# Variants of an antibody Fv against Fe2+ transport system protein A

The target was Fe2+ transport system protein A from Bacillota.

Target sequence: MKDKYISLNNLPIGKKARVKLLTSEGTTRRRMLDLGLISDTVIEALQKSPSGDPVAYYIRGAVIALRSEEAAKILVEAL

Starting Fv, numbered sequentially along each chain: VH: QVQLVQSGAEVKKPGASVKVSCKAFGYTFTDYVMHWVRQAPGQGLEWVGWIIPENDLTNYAQKFQGRVTMTRDTSISTAYMELSRLRSDDTAVYYCARQDFVTPSGDIWGQGTMVTVSS VL: DIQMTQSPSSVSASVGDRVTIACRASESIEDLLNWYQQRPGKAPQLLIYAASSLQSGVPSRFSGSGSGTDFTLTINSLQPEDFATYYCQQLYELPLTFGGGTKLEIK

A model of the two together, with the target as the first chain:
């Protein structure tokens, strides 16, 4: 049975998802947790840069920009 | 100390453009998102948009799409908001506000820039 | 868009009074609500974040409560410097929206 989760970088612009798992490590993981990227937190894909990378996301009142490599380390359940 | 210092008051005619600056002091400018908020005389607060200084990404409230441009110059830690095709109902105080990760338009505000649009 | 409704639009009170200001969201915003104080001619200043958390340097006579759609700001033992307009702001989704404000006048 395939997981129903996708990597955040595959979440379409304008869509929301719930954070399920961070696969990042070290200080990157710590920073993402400090931004509230914890389990079941809602995140929205807002906007791509003109080149398509990075993408702006919205989580718990904060705008953050993540490159595709960073967003790929965040598993989400599309809403 | 951490502070945001904005450019001085502007008087414009309808149809003109205005560019307001917001210079950051006392923190790493590229680490924080900058929001712009306006307040018409005697009225409440209205969100205009944000800019991510590190990569120049922006998002504007739908009401301002096509008329607002937010930019920055990271070498002088300064954000800008330009509003074009000004109308009398654009008369307001324009604020910049730094995003904290718990208070995205909130912990540090500039002093405001009065923009008056009149014929 | 999420509409924020504040009440009352103004209130007069005396030094030492307890004042409560209400803010209602048109849909649930969880606890993602800020309260700001704006003194005449000044920029807004953050008082309360996450509905009930007191910003550093804010006197303990200020408190916030609520979640979902109904929120309150309370000022215990009102002081002369509390003369200002108070705004709530939702941070649940963009566009960010503010309440219409409550003007507090001190008799």
């Amino acid at each position: 049975m395939k997981d129903k989760y996708i990597s955040l970088n595959n979440l379409p612009i304008g869509k929301k998802a719930r954070v399920k798992l961070l696969t990042s490590e070290g200080t990157t993981r710590r920073r993402m947790l400090d931004l509230g990227l914890i389990s079941d937190t809602v995140i929205e894909a807002l906007q791509k840069s003109p080149s398509g990378d990075p993408v702006a996301y919205y989580i718990r009142g904060a705008v953050i920009a993540l490159r595709s490599e960073e967003a790929a380390k965040i598993l989400v359940e599309a809403l | 100390q951490v502070q945001l210092v904005q450019s001085g008051a502007e008087v414009k005619k309808p149809g003109a453009s205005v560019k307001v600056s917001c210079k950051a002091f006392g923190y790493t400018f590229t680490d924080y998102v900058m929001h712009w908020v306006r307040q018409a005389p005697g009225q409440g607060l209205e969100w205009v948009g944000w800019i991510i200084p590190e990569n120049d990404l922006t998002n504007y409230a739908q009401k301002f799409q096509g008329r607002v441009t937010m930019t920055r110059d990271t070498s002088i830690s300064t954000a800008y908001m330009e509003l074009s095709r000004l109308r009398s109902d654009d008369t307001a105080v324009y604020y910049c506000a730094r995003q904290d990760f718990v208070t995205p338009s909130g912990d540090i505000w500039g002093q405001g820039t009065m923009v008056t649009v009149s014929s | 868009d999420i509409q924020m409704t504040q009440s009352p639009s103004s209130v007069s009170a005396s030094v030492g009074d307890r004042v409560t200001i209400a803010c209602r969201a048109s849909e649930s915003i969880e606890d993602l609500l800020n309260w700001y104080q704006q003194r005449p001619g000044k920029a807004p200043q953050l008082l309360i974040y996450a509905a009930s958390s007191l910003q550093s340097g804010v006197p303990s006579r200020f408190s916030g409560s609520g979640s979902g759609t109904d929120f309150t700001l309370t000022i215990n033992s009102l002081q002369p410097e509390d003369f200002a307009t108070y705004y709530c702001q939702q941070l649940y989704e963009l566009p960010l929206t503010f309440g219409g404000g409550t003007k507090l006048e001190i008799k």

All structures and outcomes here were predicted by computer rather than measured.

## VL Y92R

VL Tyr92, in CDR-L3, only grazed target Tyr58 and was changed to arginine. The variant was predicted to bind more loosely than its parent, the starting Fv. It could not be placed reliably on the target, so no contacts explained the loss.

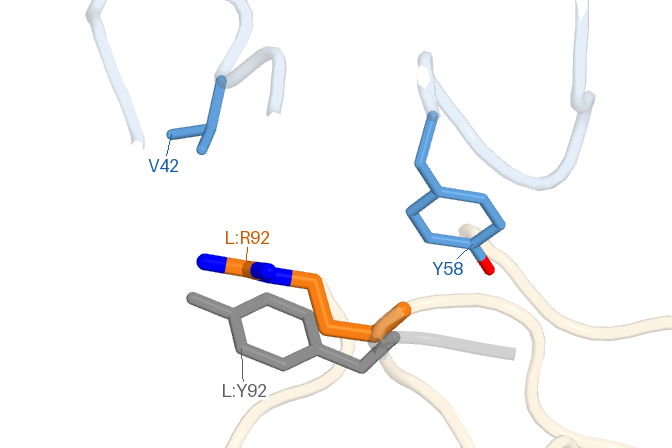
VL Y92R with target Val42 and Tyr58, showing the old side chain in gray, the new in orange and target residues in blue. Dashes in these pictures mark polar contacts in a single prediction; some don't hold up in repeat predictions, and the text doesn't count them.

## VH L57D

VH Leu57, in CDR-H2, rested against target Ser49. Changing it to aspartate seemed to diminish predicted affinity. No dependable complex emerged, though partly burying a charge may have been costly.

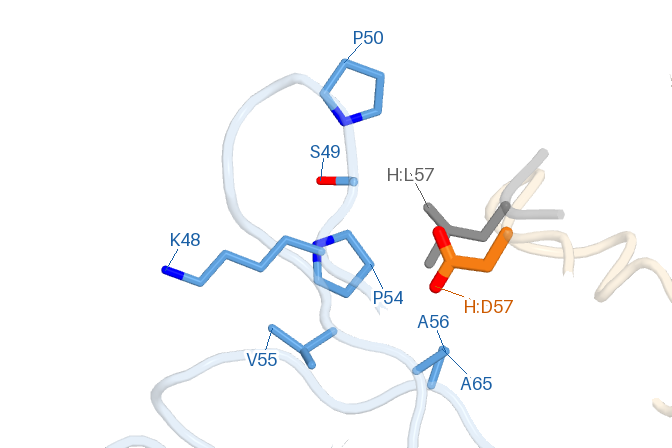
VH L57D laid onto the parent's pose, with target Lys48, Ser49, Pro50, Pro54, Val55, Ala56 and Ala65.

## VL E93I

VL Glu93, in CDR-L3, formed a salt bridge with target Lys16 and was replaced by isoleucine. The result was poorer predicted binding. The variant's placement was uncertain, but isoleucine cannot pair with a lysine's charge, which may explain the loss.

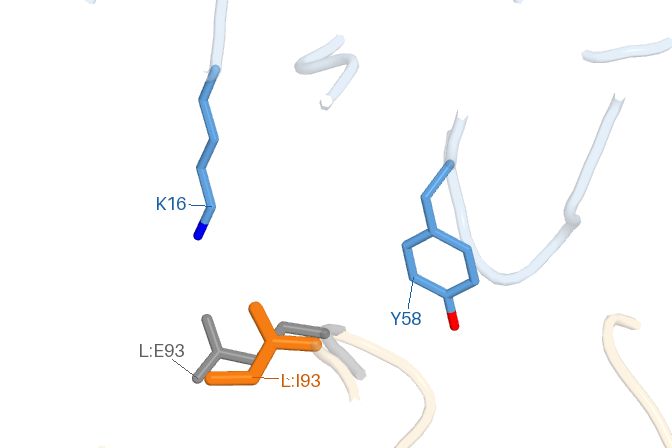
VL E93I laid onto the parent's pose, with target Lys16 and Tyr58.

## VL Y92A

Alanine removed the VL Tyr92 ring that lay near target Tyr58. The computed verdict was an impaired binder, with no trustworthy pose. Since arginine had also done worse, the tyrosine may have supported its loop in a way its faint target contact did not reveal.

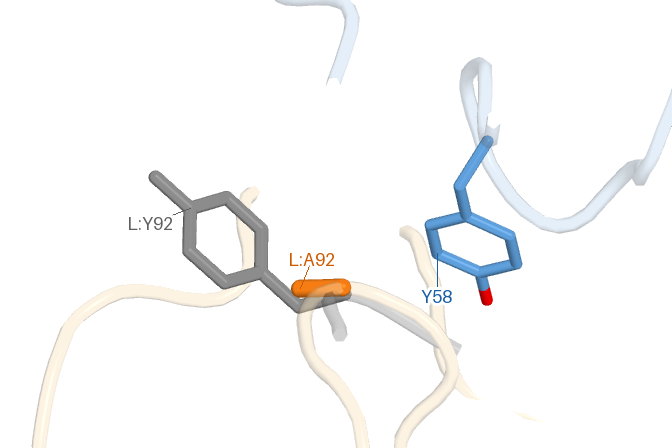
VL Y92A with target Tyr58.

## VH N55L

VH Asn55, in CDR-H2, lay against Pro54 in a target loop. With leucine there, the Fv was predicted to bind far more tightly, and it became the parent. Leu55 touched the same proline. The likely gain was chemical fit: proline's ring offers a nonpolar surface, which leucine can cover without the cost of stripping water from an amide.

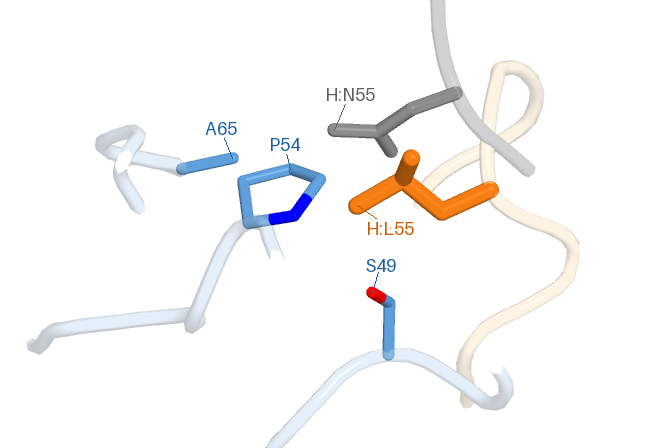
VH N55L with target Ser49, Pro54 and Ala65.

## VH L57I and VH P104A

In this parent, VH Leu57 touched target Gln47, Lys48 and Ser49, while VH Pro104, in CDR-H3, touched target Gly61 and Ala62. Changing them to isoleucine and alanine appeared to lower modelled affinity.

Ile57 lost Lys48 and Ala104 lost Ala62, although VH Phe101 picked up a contact with Ala62. Thinner packing was a plausible cause, but the two changes could not be judged separately.

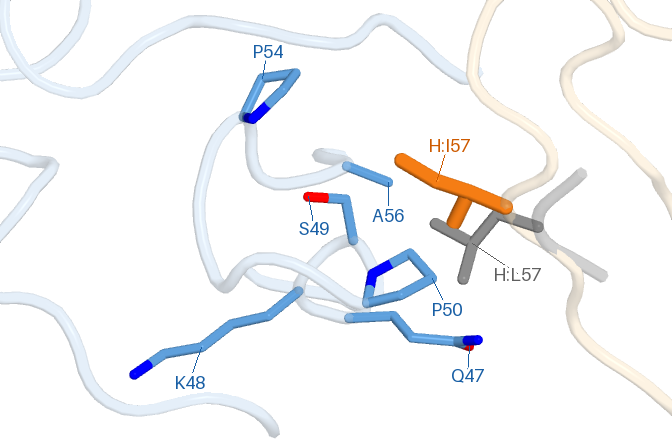
VH L57I with target Gln47, Lys48, Ser49, Pro50, Pro54 and Ala56.

## VH N59V

VH Asn59, in CDR-H2, hydrogen-bonded to target Gln47 and was changed to valine. Predicted binding came out much poorer. The complex was too uncertain to read, but valine's side chain cannot form that bond, suggesting that this part of the target needed a polar partner.

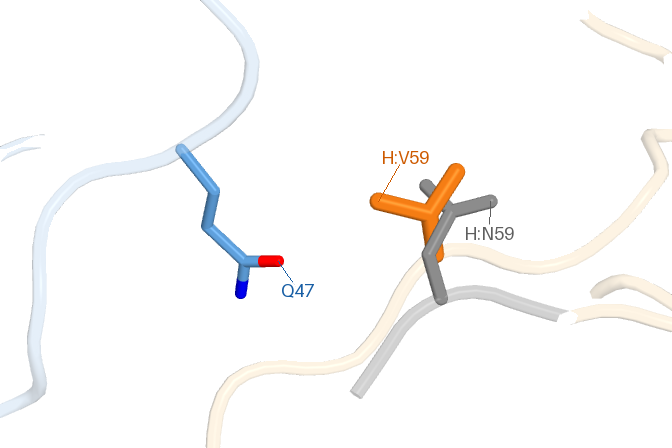
VH N59V with target Gln47.

## VH Q99F

VH Gln99, in CDR-H3, sat against target strand residues Ala62 and Val63 and hydrogen-bonded to the Val63 backbone. Phenylalanine gave a severely impaired binder in the prediction. No reliable pose was found. The ring could not supply the hydrogen bond and may also have been too bulky.

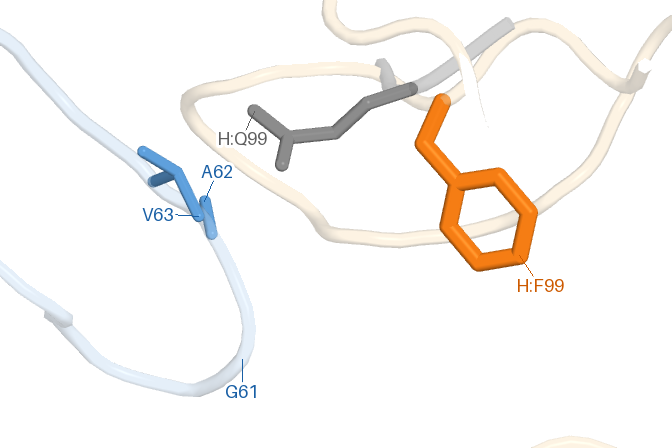
VH Q99F laid onto the parent's pose, with target Gly61, Ala62 and Val63.

## VH F101P

VH Phe101, in CDR-H3, contacted target Leu35, in a helix, and Ile64, in a strand. The proline variant was expected to bind more tightly and became the parent, carrying VH N55L with it.

Pro101 only brushed target Leu35, Ala62 and Ile64, so contacts did not explain the gain. Proline restricts backbone motion and may have held the loop in a suitable shape.

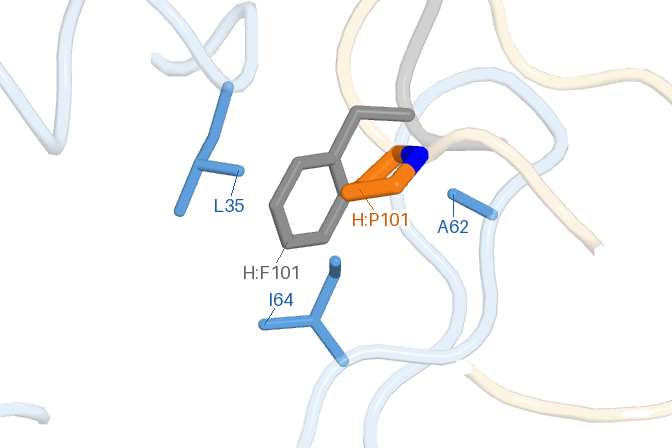
VH F101P with target Leu35, Ala62 and Ile64.

## VH L57F and VL L32F

VH Leu57 touched target Gln47 and Ser49, and VL Leu32, in CDR-L1, lay against target Arg60. Changing both to phenylalanine seemed to cut predicted affinity sharply.

Both rings kept those contacts, and Phe57 added target Lys48 and Ala56. Elsewhere, however, VH Trp50 lost target Gln47, VH Ile52 lost target Val63, and VL Asp31 lost its salt bridge to Arg60. One or both rings may have pushed neighboring residues off the target, outweighing the added local contact.

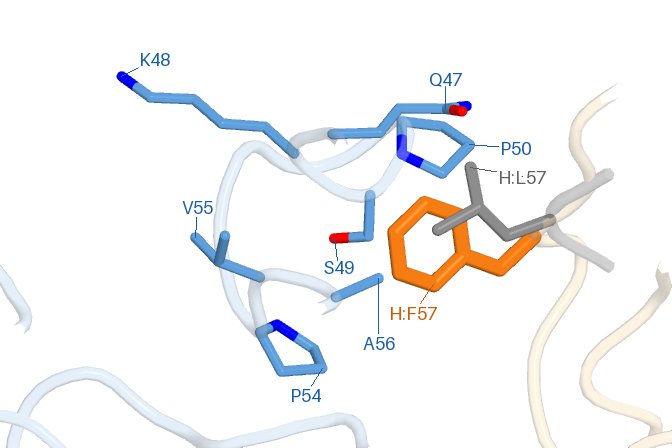
VH L57F with target Gln47, Lys48, Ser49, Pro50, Pro54, Val55 and Ala56.

## VH L55Y

VH Leu55, which covered target Pro54, was changed to tyrosine. Computed binding was essentially unaffected, and the parent stayed. Tyr55 reached target Ala65 as well as Pro54, and VH Trp50 gained target Leu46. The ring apparently served about as well as leucine, with no clear benefit from the extra contacts.

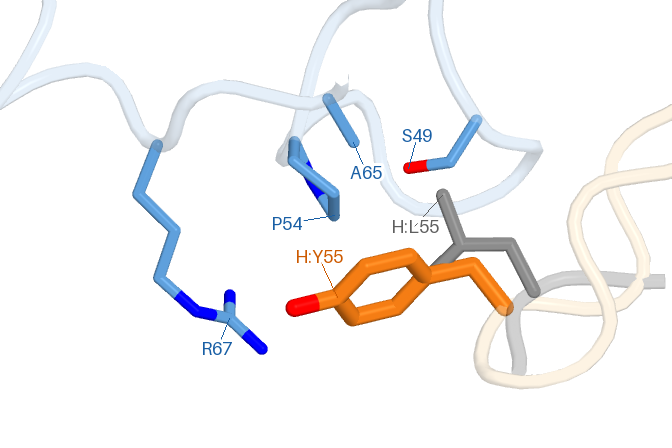
VH L55Y with target Ser49, Pro54, Ala65 and Arg67.

## VH W50L

VH Trp50, in CDR-H2, spanned target Gln47 and Val63 and was replaced by leucine. The predicted verdict was a greatly weakened binder.

Leu50 scarcely reached Val63. The hydrogen bonds from the VH Thr58 backbone and VH Asn59 to Gln47 disappeared, as did the one from VH Gln99 to the Val63 backbone. The large indole probably kept the surfaces aligned for these bonds.

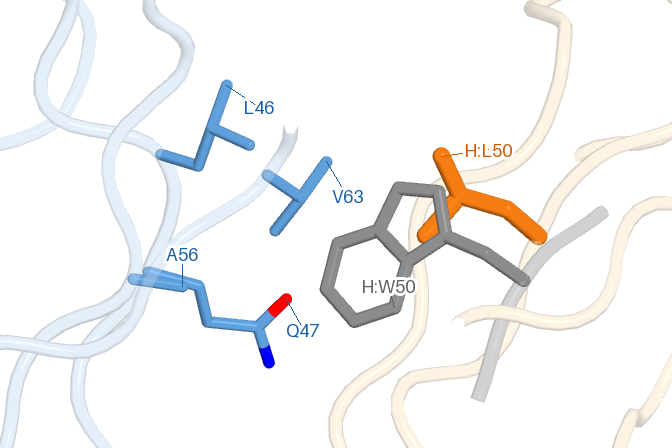
VH W50L with target Leu46, Gln47, Ala56 and Val63.

## VH V102H

VH Val102, in CDR-H3, made glancing contact with Asp34 in a target helix. The histidine variant was predicted to be on par with the parent and was not kept. His102 likewise only skimmed Asp34, while VH Trp50 gained target Leu46. Position 102 was probably too peripheral for this swap to matter.

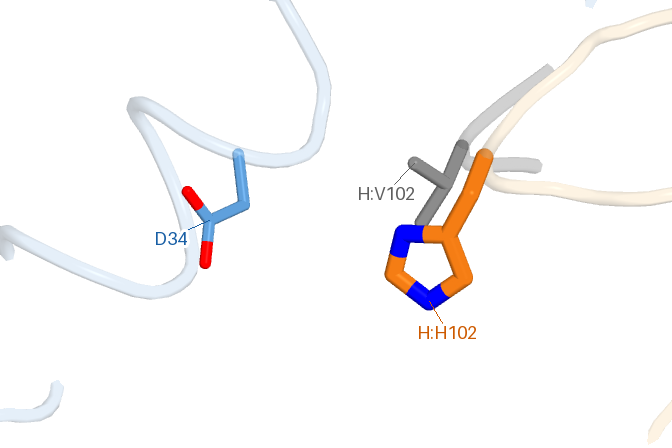
VH V102H with target Asp34.

## VH L57I and VH Q99S

Isoleucine replaced VH Leu57, beside target Gln47 and Ser49, and serine replaced VH Gln99, which touched target Ala62 and Val63 and bonded to the latter's backbone. Together they appeared to reduce modelled affinity greatly.

The variant had no well-defined placement. Serine may have been too short to reach the strand, although the isoleucine could also have contributed.

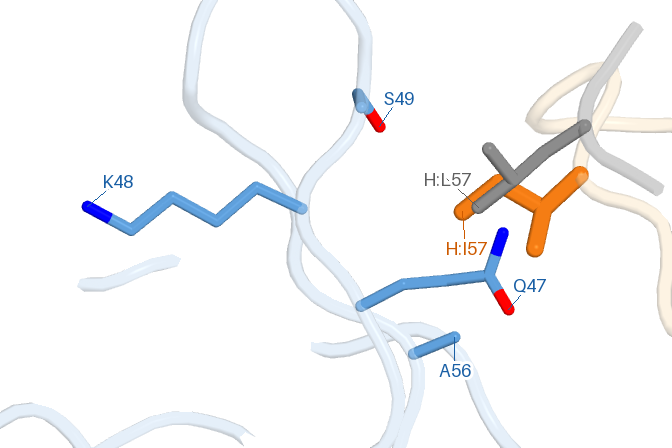
VH L57I laid onto the parent's pose, with target Gln47, Lys48, Ser49 and Ala56.

## VH L55Y and VH G106L

VH Leu55, on target Pro54, became tyrosine, while VH Gly106, a CDR-H3 residue with no consistent target contact, became leucine. The result was improved predicted binding, and this variant became the parent.

Tyr55 touched target Pro54 and Ala65, while Leu106 made no lasting contact. VH Trp50 traded target Gln47 for Ala56, and VH Pro101 settled against target Leu35. Because L55Y alone had been neutral in the same parent, the gain pointed to G106L, alone or together with the tyrosine. Replacing a flexible glycine may have steadied CDR-H3.

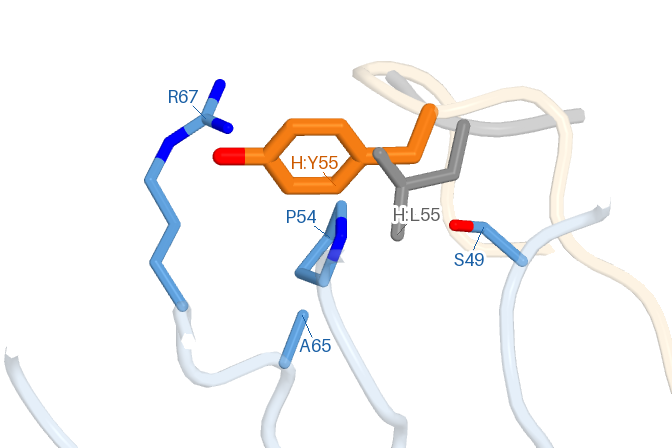
VH L55Y with target Ser49, Pro54, Ala65 and Arg67.

## VH Y55N and VH Q99S

VH Tyr55, against target Pro54 and Ala65, went back to asparagine, and VH Gln99, bonded to the target Val63 backbone, became serine. The prediction was a much poorer binder, so the parent stayed. No credible pose was available. Less nonpolar cover on Pro54 and a lost hydrogen bond would both fit earlier variants, but their shares were unknown.

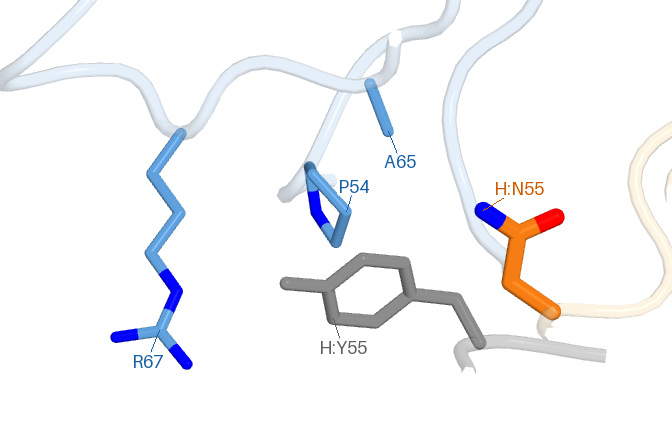
VH Y55N with target Pro54, Ala65 and Arg67.

## The resulting Fv

The best design carried VH N55Y, F101P and G106L, with VL unchanged. It was predicted to bind far better than the starting Fv, and its interface was modelled with confidence.

Final sequence: VH: QVQLVQSGAEVKKPGASVKVSCKAFGYTFTDYVMHWVRQAPGQGLEWVGWIIPEYDLTNYAQKFQGRVTMTRDTSISTAYMELSRLRSDDTAVYYCARQDPVTPSLDIWGQGTMVTVSS VL: DIQMTQSPSSVSASVGDRVTIACRASESIEDLLNWYQQRPGKAPQLLIYAASSLQSGVPSRFSGSGSGTDFTLTINSLQPEDFATYYCQQLYELPLTFGGGTKLEIK

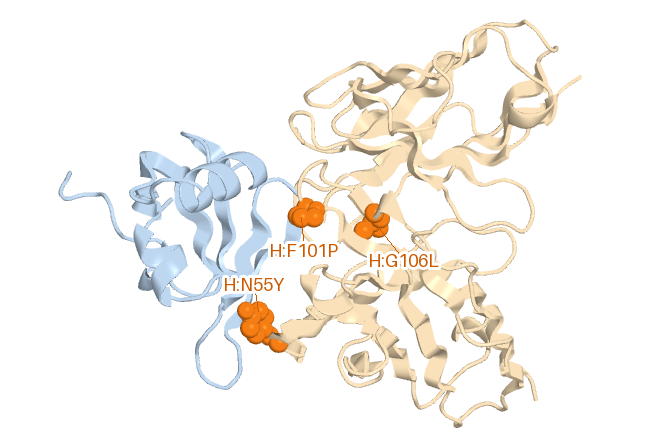
The whole final complex, with the target pale blue, the binder pale orange and the side chains that differ from the start as orange spheres.

## What the predictions favored

The predictions favored a binder centered on target Val63 and Gln47. VH Val33, Trp50 and Ile52 gave Val63 nonpolar cover, with the large aromatic at position 50 strongly preferred over leucine. Hydrogen-bonding amides were favored at VH Asn59, facing Gln47, and VH Gln99, facing the Val63 backbone.

Around this core, target Pro54 was better matched by leucine or tyrosine than by asparagine at VH 55. CDR-H3 did best with Pro101 and Leu106, possibly through loop shape. In VL, Leu32 met target Arg60, Leu94 met target Leu46 and Tyr58, and the Leu91 backbone bonded to Tyr58. VL Tyr92 and Glu93 were preferred in the starting Fv, although neither was a steady contact in the final complex.

The predictions argued against shrinking VH Trp50, swapping the amides at VH 59 and 99 for hydrophobic side chains, and enlarging VH 57 and VL 32 together. Every variant that replaced VH Leu57 fared worse, though only aspartate was tested alone.